Q: How does a binder grip a helical surface where aromatic and aliphatic side chains lie among charged ones? The target is a bacterial transcriptional regulator, the AbiEi antitoxin of a type IV toxin-antitoxin system.

Target: MLYDFLIRTYGQGEPIFLADVSYKDMKPAMLRQAMSKLVEKGQLRRFDKGIYYIPDTSIFPSGAFLSSDKVIERRYLSAKGQRCGYISGQNFANQFGLTTQVPISCTVVSNKATTKERRIRLGQQEIILRQPRCTITKQNYLVLQILDLLADVDRYSEIEQEEARQRFKDYLGRAEMSFSSMEQYLDYYPVKIFKNMYEMGLLYGLPA

Starting 76-residue minibinder: MIARFADWVLRIDQEGNRYDLLLSRGDRSVRIEPPRPDVTPEEAADALLAAIERSDDPAAYRAMFRGMELILQAAQ

Structure prediction before any mutation:
Amino acid sequence: MLYDFLIRTYGQGEPIFLADVSYKDMKPAMLRQAMSKLVEKGQLRRFDKGIYYIPDTSIFPSGAFLSSDKVIERRYLSAKGQRCGYISGQNFANQFGLTTQVPISCTVVSNKATTKERRIRLGQQEIILRQPRCTITKQNYLVLQILDLLADVDRYSEIEQEEARQRFKDYLGRAEMSFSSMEQYLDYYPVKIFKNMYEMGLLYGLPA
Amino acid sequence: MIARFADWVLRIDQEGNRYDLLLSRGDRSVRIEPPRPDVTPEEAADALLAAIERSDDPAAYRAMFRGMELILQAAQ
């Protein structure tokens, strides 16, 4: 049965992207109809066009709603277990601690983006989806993320320069990032990144 | 000290608090002048940063930026 396949393959509380489902060589129209019948029975919920999930009933019998953060993760950040994107822009500046402002839109840089930049919606969440400066991998995505932040630190930061310097020092130390790992991507960034890296203290004490 | 990127070479001759900064490509060279004869490592790096901000050649930027790193790390 289709439900048994879906629960075994995806489990509860995980996004199911209709385009990724392969079941008994069903044609797309038949599969869509079968998914719709599971929704009518309450075994499946629809998050958005072509995105479904089996409600997680482990805490509440009525089942938990799927968060947009989980859908963003599985579609744009780590699709099918492969790192392909990262959170950037004002959202990452907030997560990093440079600002207390939380934007309404979530800025996502992803290999999955087909245009330089566009606004999309996943459920109720507005997303600014951008193409990366170079192909994102599991080896480089954290470096690209921090370089995006460094390129615009002068725009985002609401804290004193010495506090920002200390945050970068602590982060890079914990992440064990070397100067050489960042240096190899600098040609993808505007020239102002050199001033920003210098002013954030990155040239003094990073591991070679 | 020597910083290289592509065809660009920055030669850094340091003697105490004095820096001689010569950026070259083939037969062409440009001397980058610190603001005073005796400068801190940071002031020498600032002179290179100012040159980066005035340059329109990305390979030259990279050579000078590597030079900034060399100056600052040597001072530690």
């Amino acid at each position: 049965m289709l439900y048994d396949f879906l629960i075994r393959t995806y489990g509860q509380g995980e996004p199911i992207f209709l385009a990724d489902v392969s079941y008994k060589d069903m044609k797309p129209a038949m599969l869509r109809q079968a998914m719709s019948k599971l929704v009518e029975k309450g075994q499946l919920r629809r998050f958005d066009k072509g995105i479904y999930y089996i409600p997680d009933t482990s805490i509440f019998p009525s089942g938990a709603f799927l968060s947009s953060d989980k859908v963003i993760e599985r579609r744009y950040l780590s699709a099918k277990g492969q790192r392909c994107g990262y959170i950037s822009g004002q959202n990452f500046a907030n997560q990093f601690g440079l600002t207390t402002q939380v934007p309404i839109s979530c800025t996502v840089v992803s290999n999955k983006a087909t245009t330089k930049e566009r606004r999309i919606r996943l459920g109720q969440q507005e997303i600014i989806l951008r193409q990366p400066r170079c192909t994102i991998t599991k080896q480089n995505y954290l470096v690209l993320q921090i370089l995006d932040l460094l390129a615009d630190v002068d725009r985002y930061s609401e804290i004193e320069q010495e506090e920002a310097r200390q945050r970068f020092k602590d982060y890079l130390g914990r992440a064990e990032m070397s100067f050489s790992s960042m240096e190899q991507y600098l040609d993808y960034y505007p020239v102002k990144i050199f001033k920003n890296m210098y002013e954030m203290g990155l040239l003094y004490g990073l591991p070679a | 000290m020597i910083a290289r990127f592509a065809d660009w070479v920055l030669r850094i001759d340091q003697e105490g608090n004095r820096y001689d900064l010569l950026l070259s490509r083939g037969d062409r060279s440009v001397r980058i002048e610190p603001p005073r004869p005796d400068v801190t490592p940071e002031e020498a790096a600032d002179a290179l940063l100012a040159a980066i901000e005035r340059s329109d050649d990305p390979a030259a930027y990279r050579a000078m930026f590597r030079g900034m790193e060399l100056i600052l790390q040597a001072a530690q």

A: It needs to cover the greasy patch while giving nearby polar groups partners or water. Nothing here has been made or measured; structures and outcomes alike are computed. Each trial changes the parent, the best design so far.

Q: Does Met68Leu reduce the binder's affinity?

A: Yes, the predicted drop is large. Met68, on the binder's second helix, rests against target Tyr198 and Leu203, and with leucine no reliable pose emerges. A branched side chain may not fit where flexible methionine does.

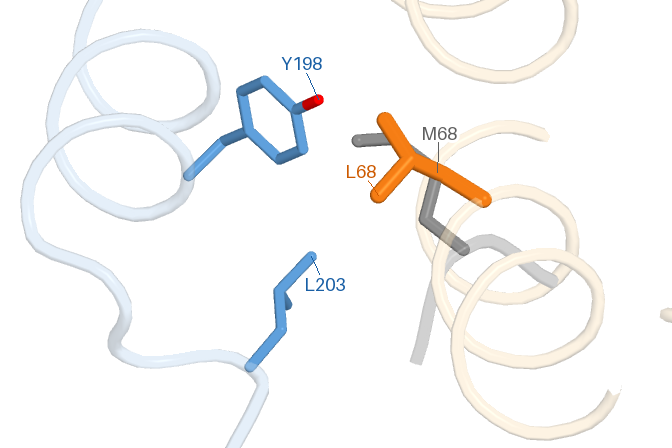
Met68Leu beside target Tyr198 and Leu203, with the old side chain gray, the new orange and target residues blue. In every panel, a dashed line is a polar contact in that particular model; the text goes by what most predictions agree on, which may be fewer bonds.

Q: Does Glu42Val/Arg66Met lose or gain affinity?

A: It loses heavily in the prediction. Glu42 touches target Tyr204 and makes a backbone hydrogen bond to Tyr198, while Arg66 forms a salt bridge with target Glu183. The variant cannot be placed confidently, and either change could be responsible.

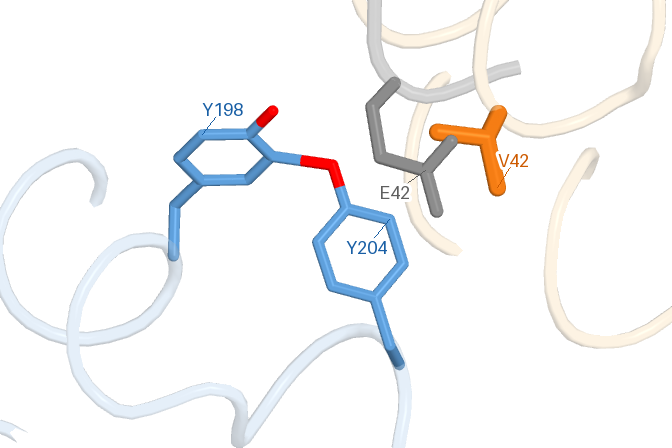
Glu42Val beside target Tyr198 and Tyr204.

Q: If we make Pro34Leu/Asp46Glu, do we lose affinity?

A: No, a large gain is predicted, and this becomes the parent. Loop position 34 has no lasting target contact either way. On the first helix, the longer Glu46 keeps aspartate's packing and hydrogen bond with target Tyr198. Binder Leu49 trades Tyr198 for target Phe194, while Glu42's bond and Ala45's packing to Tyr198 lapse. The helix may sit better, but neither change can be credited alone.

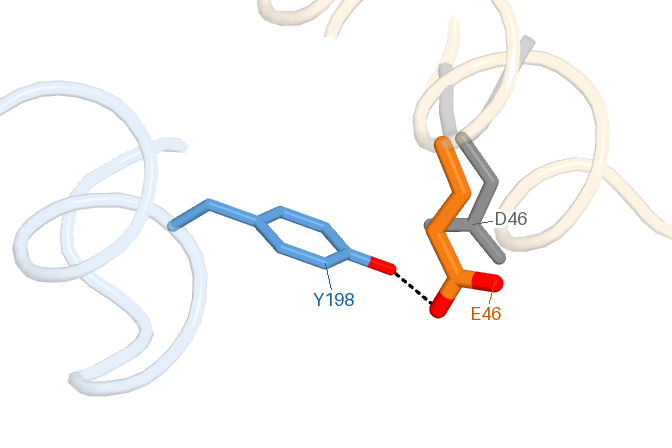
Asp46Glu beside target Tyr198.

Q: Is Leu49Val a help, a hindrance, or neither?

A: A severe hindrance, as modelled. Leu49 lies against target Phe194 and Lys195, and valine leaves no convincing pose. It probably lacks the reach, and it also suits helices less well.

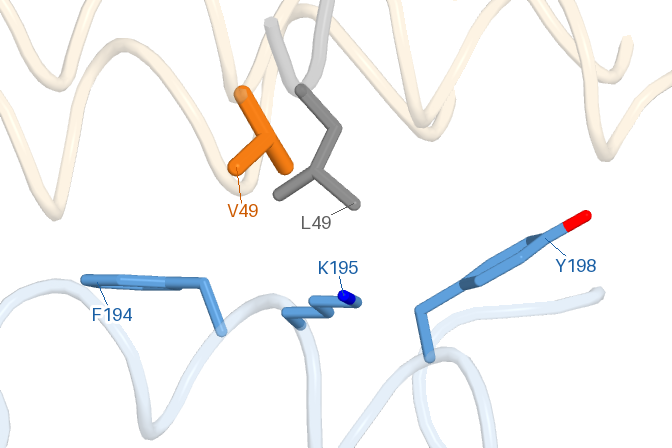
Leu49Val beside target Phe194, Lys195 and Tyr198.

Q: Tighter or looser binding after Tyr61Phe?

A: Much looser, by prediction. Both rings meet target Val191 and Phe194 from the second helix, so the contacts don't explain the cost of removing the hydroxyl.

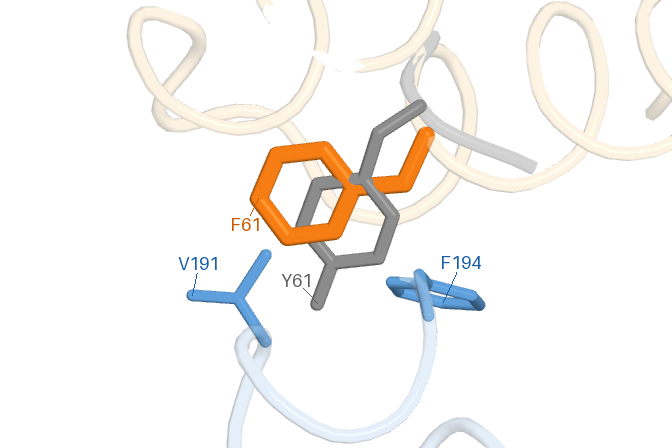
Tyr61Phe beside target Val191 and Phe194.

Q: Does Leu72Ile cost us anything?

A: Yes, a great deal of predicted binding. Leu72, on the second helix, nestles among target Tyr198, Leu203 and Tyr204. The isoleucine variant has no dependable pose, suggesting that branching near the backbone spoils the fit.

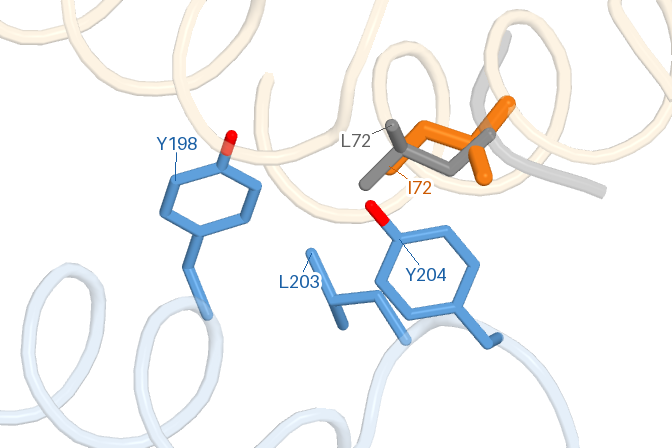
Leu72Ile laid onto the parent's pose, beside target Tyr198, Leu203 and Tyr204.

Q: Does Phe65Val/Glu69Ile reduce affinity?

A: Yes, computed affinity falls. Phe65 fills a hydrophobic patch of target Phe179, Leu186, Phe194, Met197 and Leu203, whereas valine reaches only the phenylalanines. Ile69 keeps glutamate's contact with target Phe179 and adds Leu203, apparently too little to replace the ring.

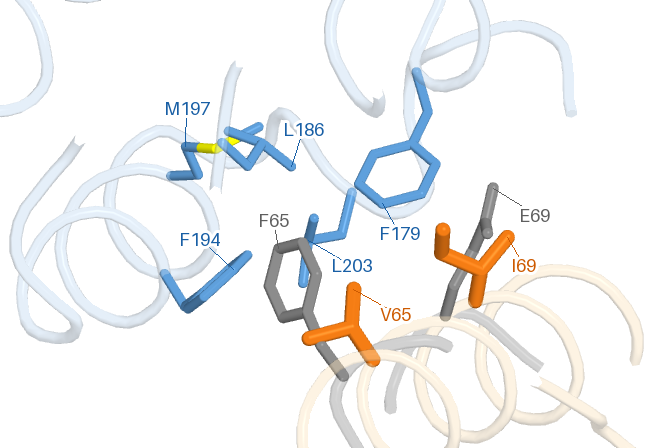
Phe65Val/Glu69Ile among target Phe179, Leu186, Phe194, Met197 and Leu203.

Q: Does Tyr61Arg lose or gain against the parent?

A: It gains greatly in predicted affinity and is carried forward. Arginine meets the same target residues, Val191 and Phe194, so the contacts offer no explanation. Given phenylalanine's result, this position may prefer a side chain combining nonpolar surface with a polar group.

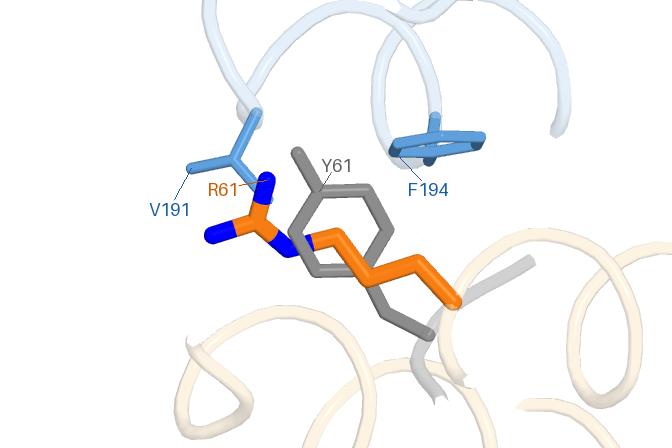
Tyr61Arg beside target Val191 and Phe194.

Q: If we make Ala45Pro/Leu49Ala, do we lose affinity?

A: Yes, predicted affinity falls steeply. Where Ala45 only grazes target Tyr198, proline presses on it and Glu199, while Ala49 keeps target Lys195 but loses Phe194. The binder shifts, and Glu42 and Glu46 lose their hydrogen bonds to target Tyr204 and Tyr198. Proline may distort the helix, and alanine may leave a gap.

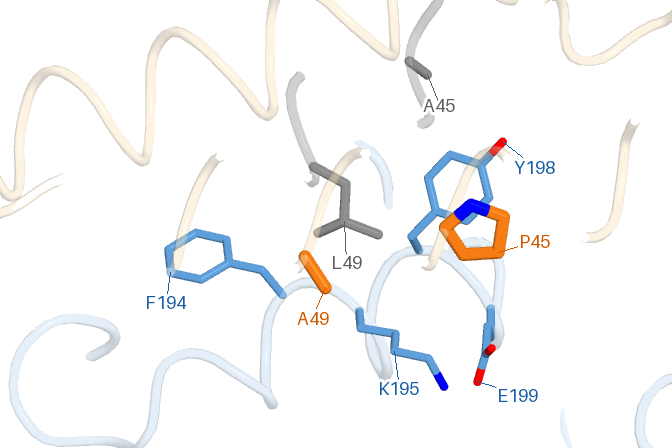
Ala45Pro/Leu49Ala beside target Phe194, Lys195, Tyr198 and Glu199.

Q: What is the verdict on Pro58Arg/Arg61His?

A: Neither help nor hindrance is predicted, so the parent stays. Pro58 brushes target Asp187, whereas Arg58 hydrogen-bonds to the target backbone at Leu186 and Tyr189. His61 keeps target Phe194 but loses Val191. The effects may cancel.

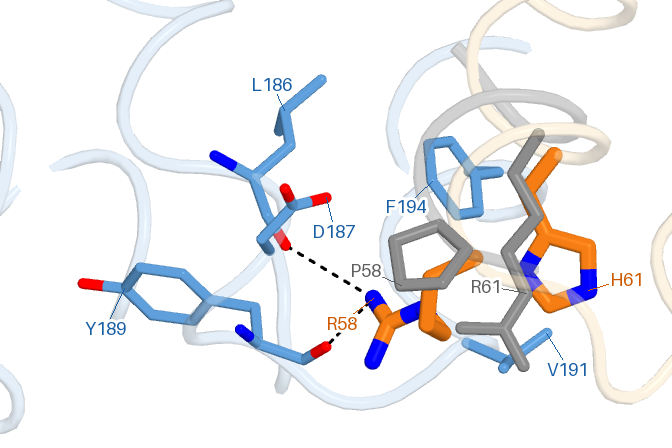
Pro58Arg/Arg61His beside target Leu186, Asp187, Tyr189, Val191 and Phe194.

Q: Tighter or looser after Phe65Tyr?

A: Looser, as modelled. Tyrosine keeps most of the ring's contacts but loses target Leu186, and binder Glu42 loses its bond to target Tyr204. A hydroxyl is probably costly to bury in this greasy patch.

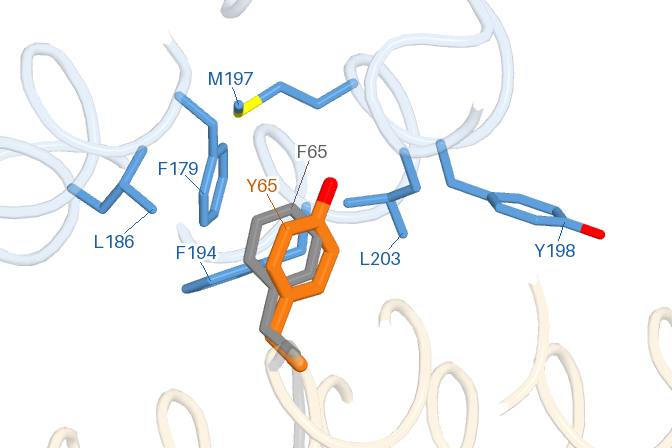
Phe65Tyr among target Phe179, Leu186, Phe194, Met197 and Leu203.

Q: Does Pro35Asp cost any binding?

A: No, predicted binding roughly holds, and the parent stays. Neither residue makes steady contact with the target from this loop.

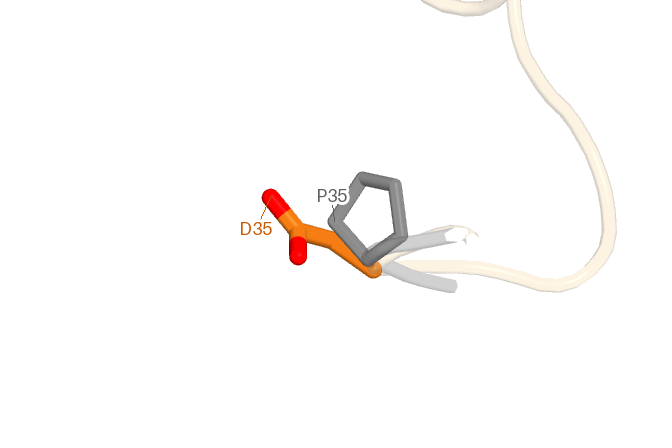
Pro35Asp, with no target residue near enough to draw.

Q: Does Ile52Arg/Phe65Trp/Met68Lys reduce affinity?

A: Yes, sharply, by prediction, and no credible pose remains. In the parent, Ile52 touches target Phe194, Phe65 fills the hydrophobic patch, and Met68 meets target Tyr198 and Leu203. Burying new positive charges is a plausible cause, but the changes aren't separated.

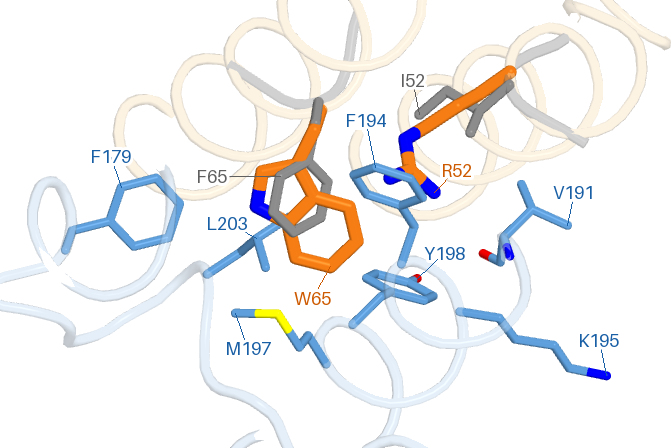
Ile52Arg and Phe65Trp laid onto the parent's pose, near target Phe179, Val191, Phe194 and Leu203.

Q: Does Leu49Glu/Ile52Val/Glu69Leu lose or gain?

A: It is predicted to lose badly, with no trustworthy pose. Leu49 and Ile52 cover target Phe194 in the parent, and Glu69 touches target Phe179. Adding charge and trimming bulk beside Phe194 may undo that cover; Leu69's own effect is unknown.

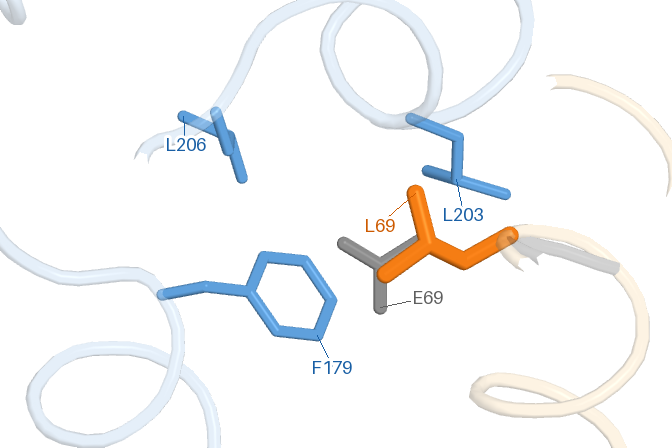
Glu69Leu laid onto the parent's pose, beside target Phe179, Leu203 and Leu206.

Q: If we make Ile52Tyr/Pro58Leu/Gln76Leu, do we lose affinity?

A: Yes, the expected loss is large, and the pose becomes uncertain. Tyrosine may crowd target Phe194 where Ile52 fits, and Leu76 lacks the amide of Gln76, which hydrogen-bonds to target Tyr204's backbone. Pro58 only skims target Asp187, but its replacement could matter too.

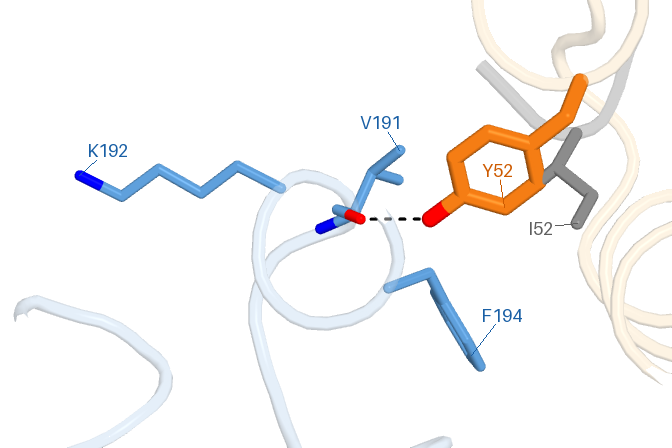
Ile52Tyr beside target Val191, Lys192 and Phe194.

Q: Is Arg28Asp/Phe65Trp/Glu69His a help, a hindrance, or neither?

A: A help, as computed, and it becomes the parent. Strand position 28 has no steady target contact before or after. Trp65 meets the same patch as phenylalanine, perhaps filling it more fully. His69 keeps target Phe179, adds Leu203 and hydrogen-bonds to Leu206's backbone. Binder Leu49 and Arg66 also pick up target Tyr198 and Phe179, respectively, though Arg62 loses its bond to target Glu183's backbone. No single change earns the credit, but tryptophan can evidently be accommodated.

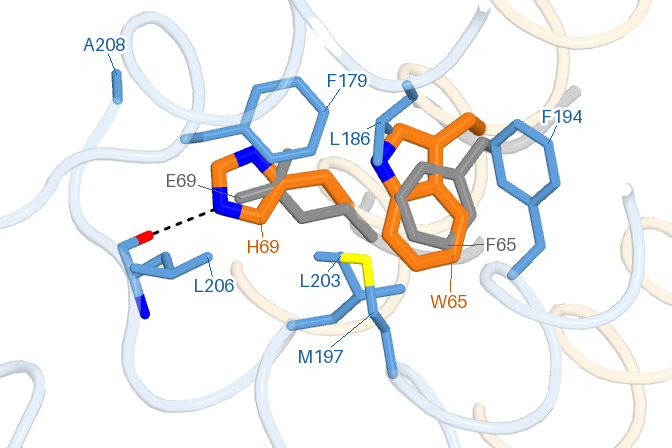
Phe65Trp and Glu69His among target Phe179, Leu186, Phe194, Met197, Leu203 and Leu206.

Q: Tighter or looser after Glu46Arg/Leu49Gln?

A: Far looser, in the prediction. Arg46 hardly meets target Tyr198, losing glutamate's hydrogen bond, and Gln49 keeps target Phe194 and Lys195 but also lets go of Tyr198. Binder Gln73 and Gln76 lose their bonds to the target backbone, suggesting that the disturbance spreads.

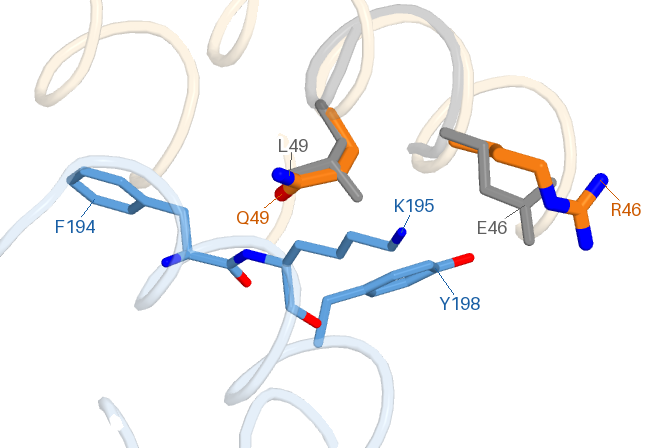
Glu46Arg/Leu49Gln beside target Phe194, Lys195 and Tyr198.

Q: Does Ile52Gln/His69Arg/Gln76Met cost us anything?

A: Yes, much predicted binding is lost. Gln52 only brushes target Phe194, which isoleucine rests against, and Met76 touches target Tyr204 without glutamine's hydrogen bond. Arg69 keeps histidine's contacts and adds a bond to target Leu203's backbone, but binder Gln73 loses its own bond there. The losses seem to outweigh the gains.

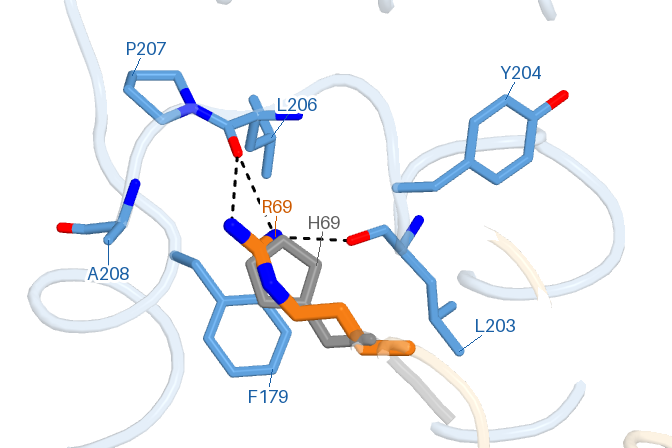
His69Arg beside target Phe179, Leu203, Tyr204 and Leu206.

Q: Which design comes out best?

A: The one carrying Arg28Asp/Pro34Leu/Asp46Glu/Tyr61Arg/Phe65Trp/Glu69His. It is predicted to bind far better than the start, with a confidently modelled interface.

Final sequence: MIARFADWVLRIDQEGNRYDLLLSRGDDSVRIELPRPDVTPEEAAEALLAAIERSDDPAARRAMWRGMHLILQAAQ

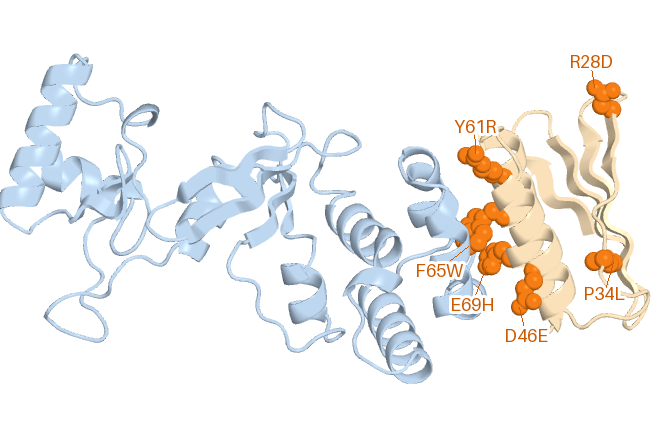
The final complex, with the target pale blue, the binder pale orange and side chains that differ from the start as orange spheres.

Q: What does this target want from a binder?

A: The predictions favor a large aromatic at binder position 65, tryptophan or phenylalanine, in the patch around target Phe179 and Phe194. Around it they favor Leu49, Ile52, Met68 and Leu72, covering target Phe194, Tyr198, Leu203 and Tyr204. Shape appears to matter, since even conservative swaps at 49, 68 and 72 fare badly.

At the rim they favor polar side chains: Glu42 and Glu46 bonding to target Tyr204 and Tyr198, Arg61 lying over target Val191, Arg62 and Arg66 pairing with the target's acidic Glu183 and Asp187 region, and His69, Gln73 and Gln76 bonding to the target backbone.

They disfavor tyrosine at 65 and phenylalanine at 61. Less certainly, because those changes come in groups, they also disfavor shrinking 65, proline within the first helix, and charged or polar replacements at 49, 52 and 68.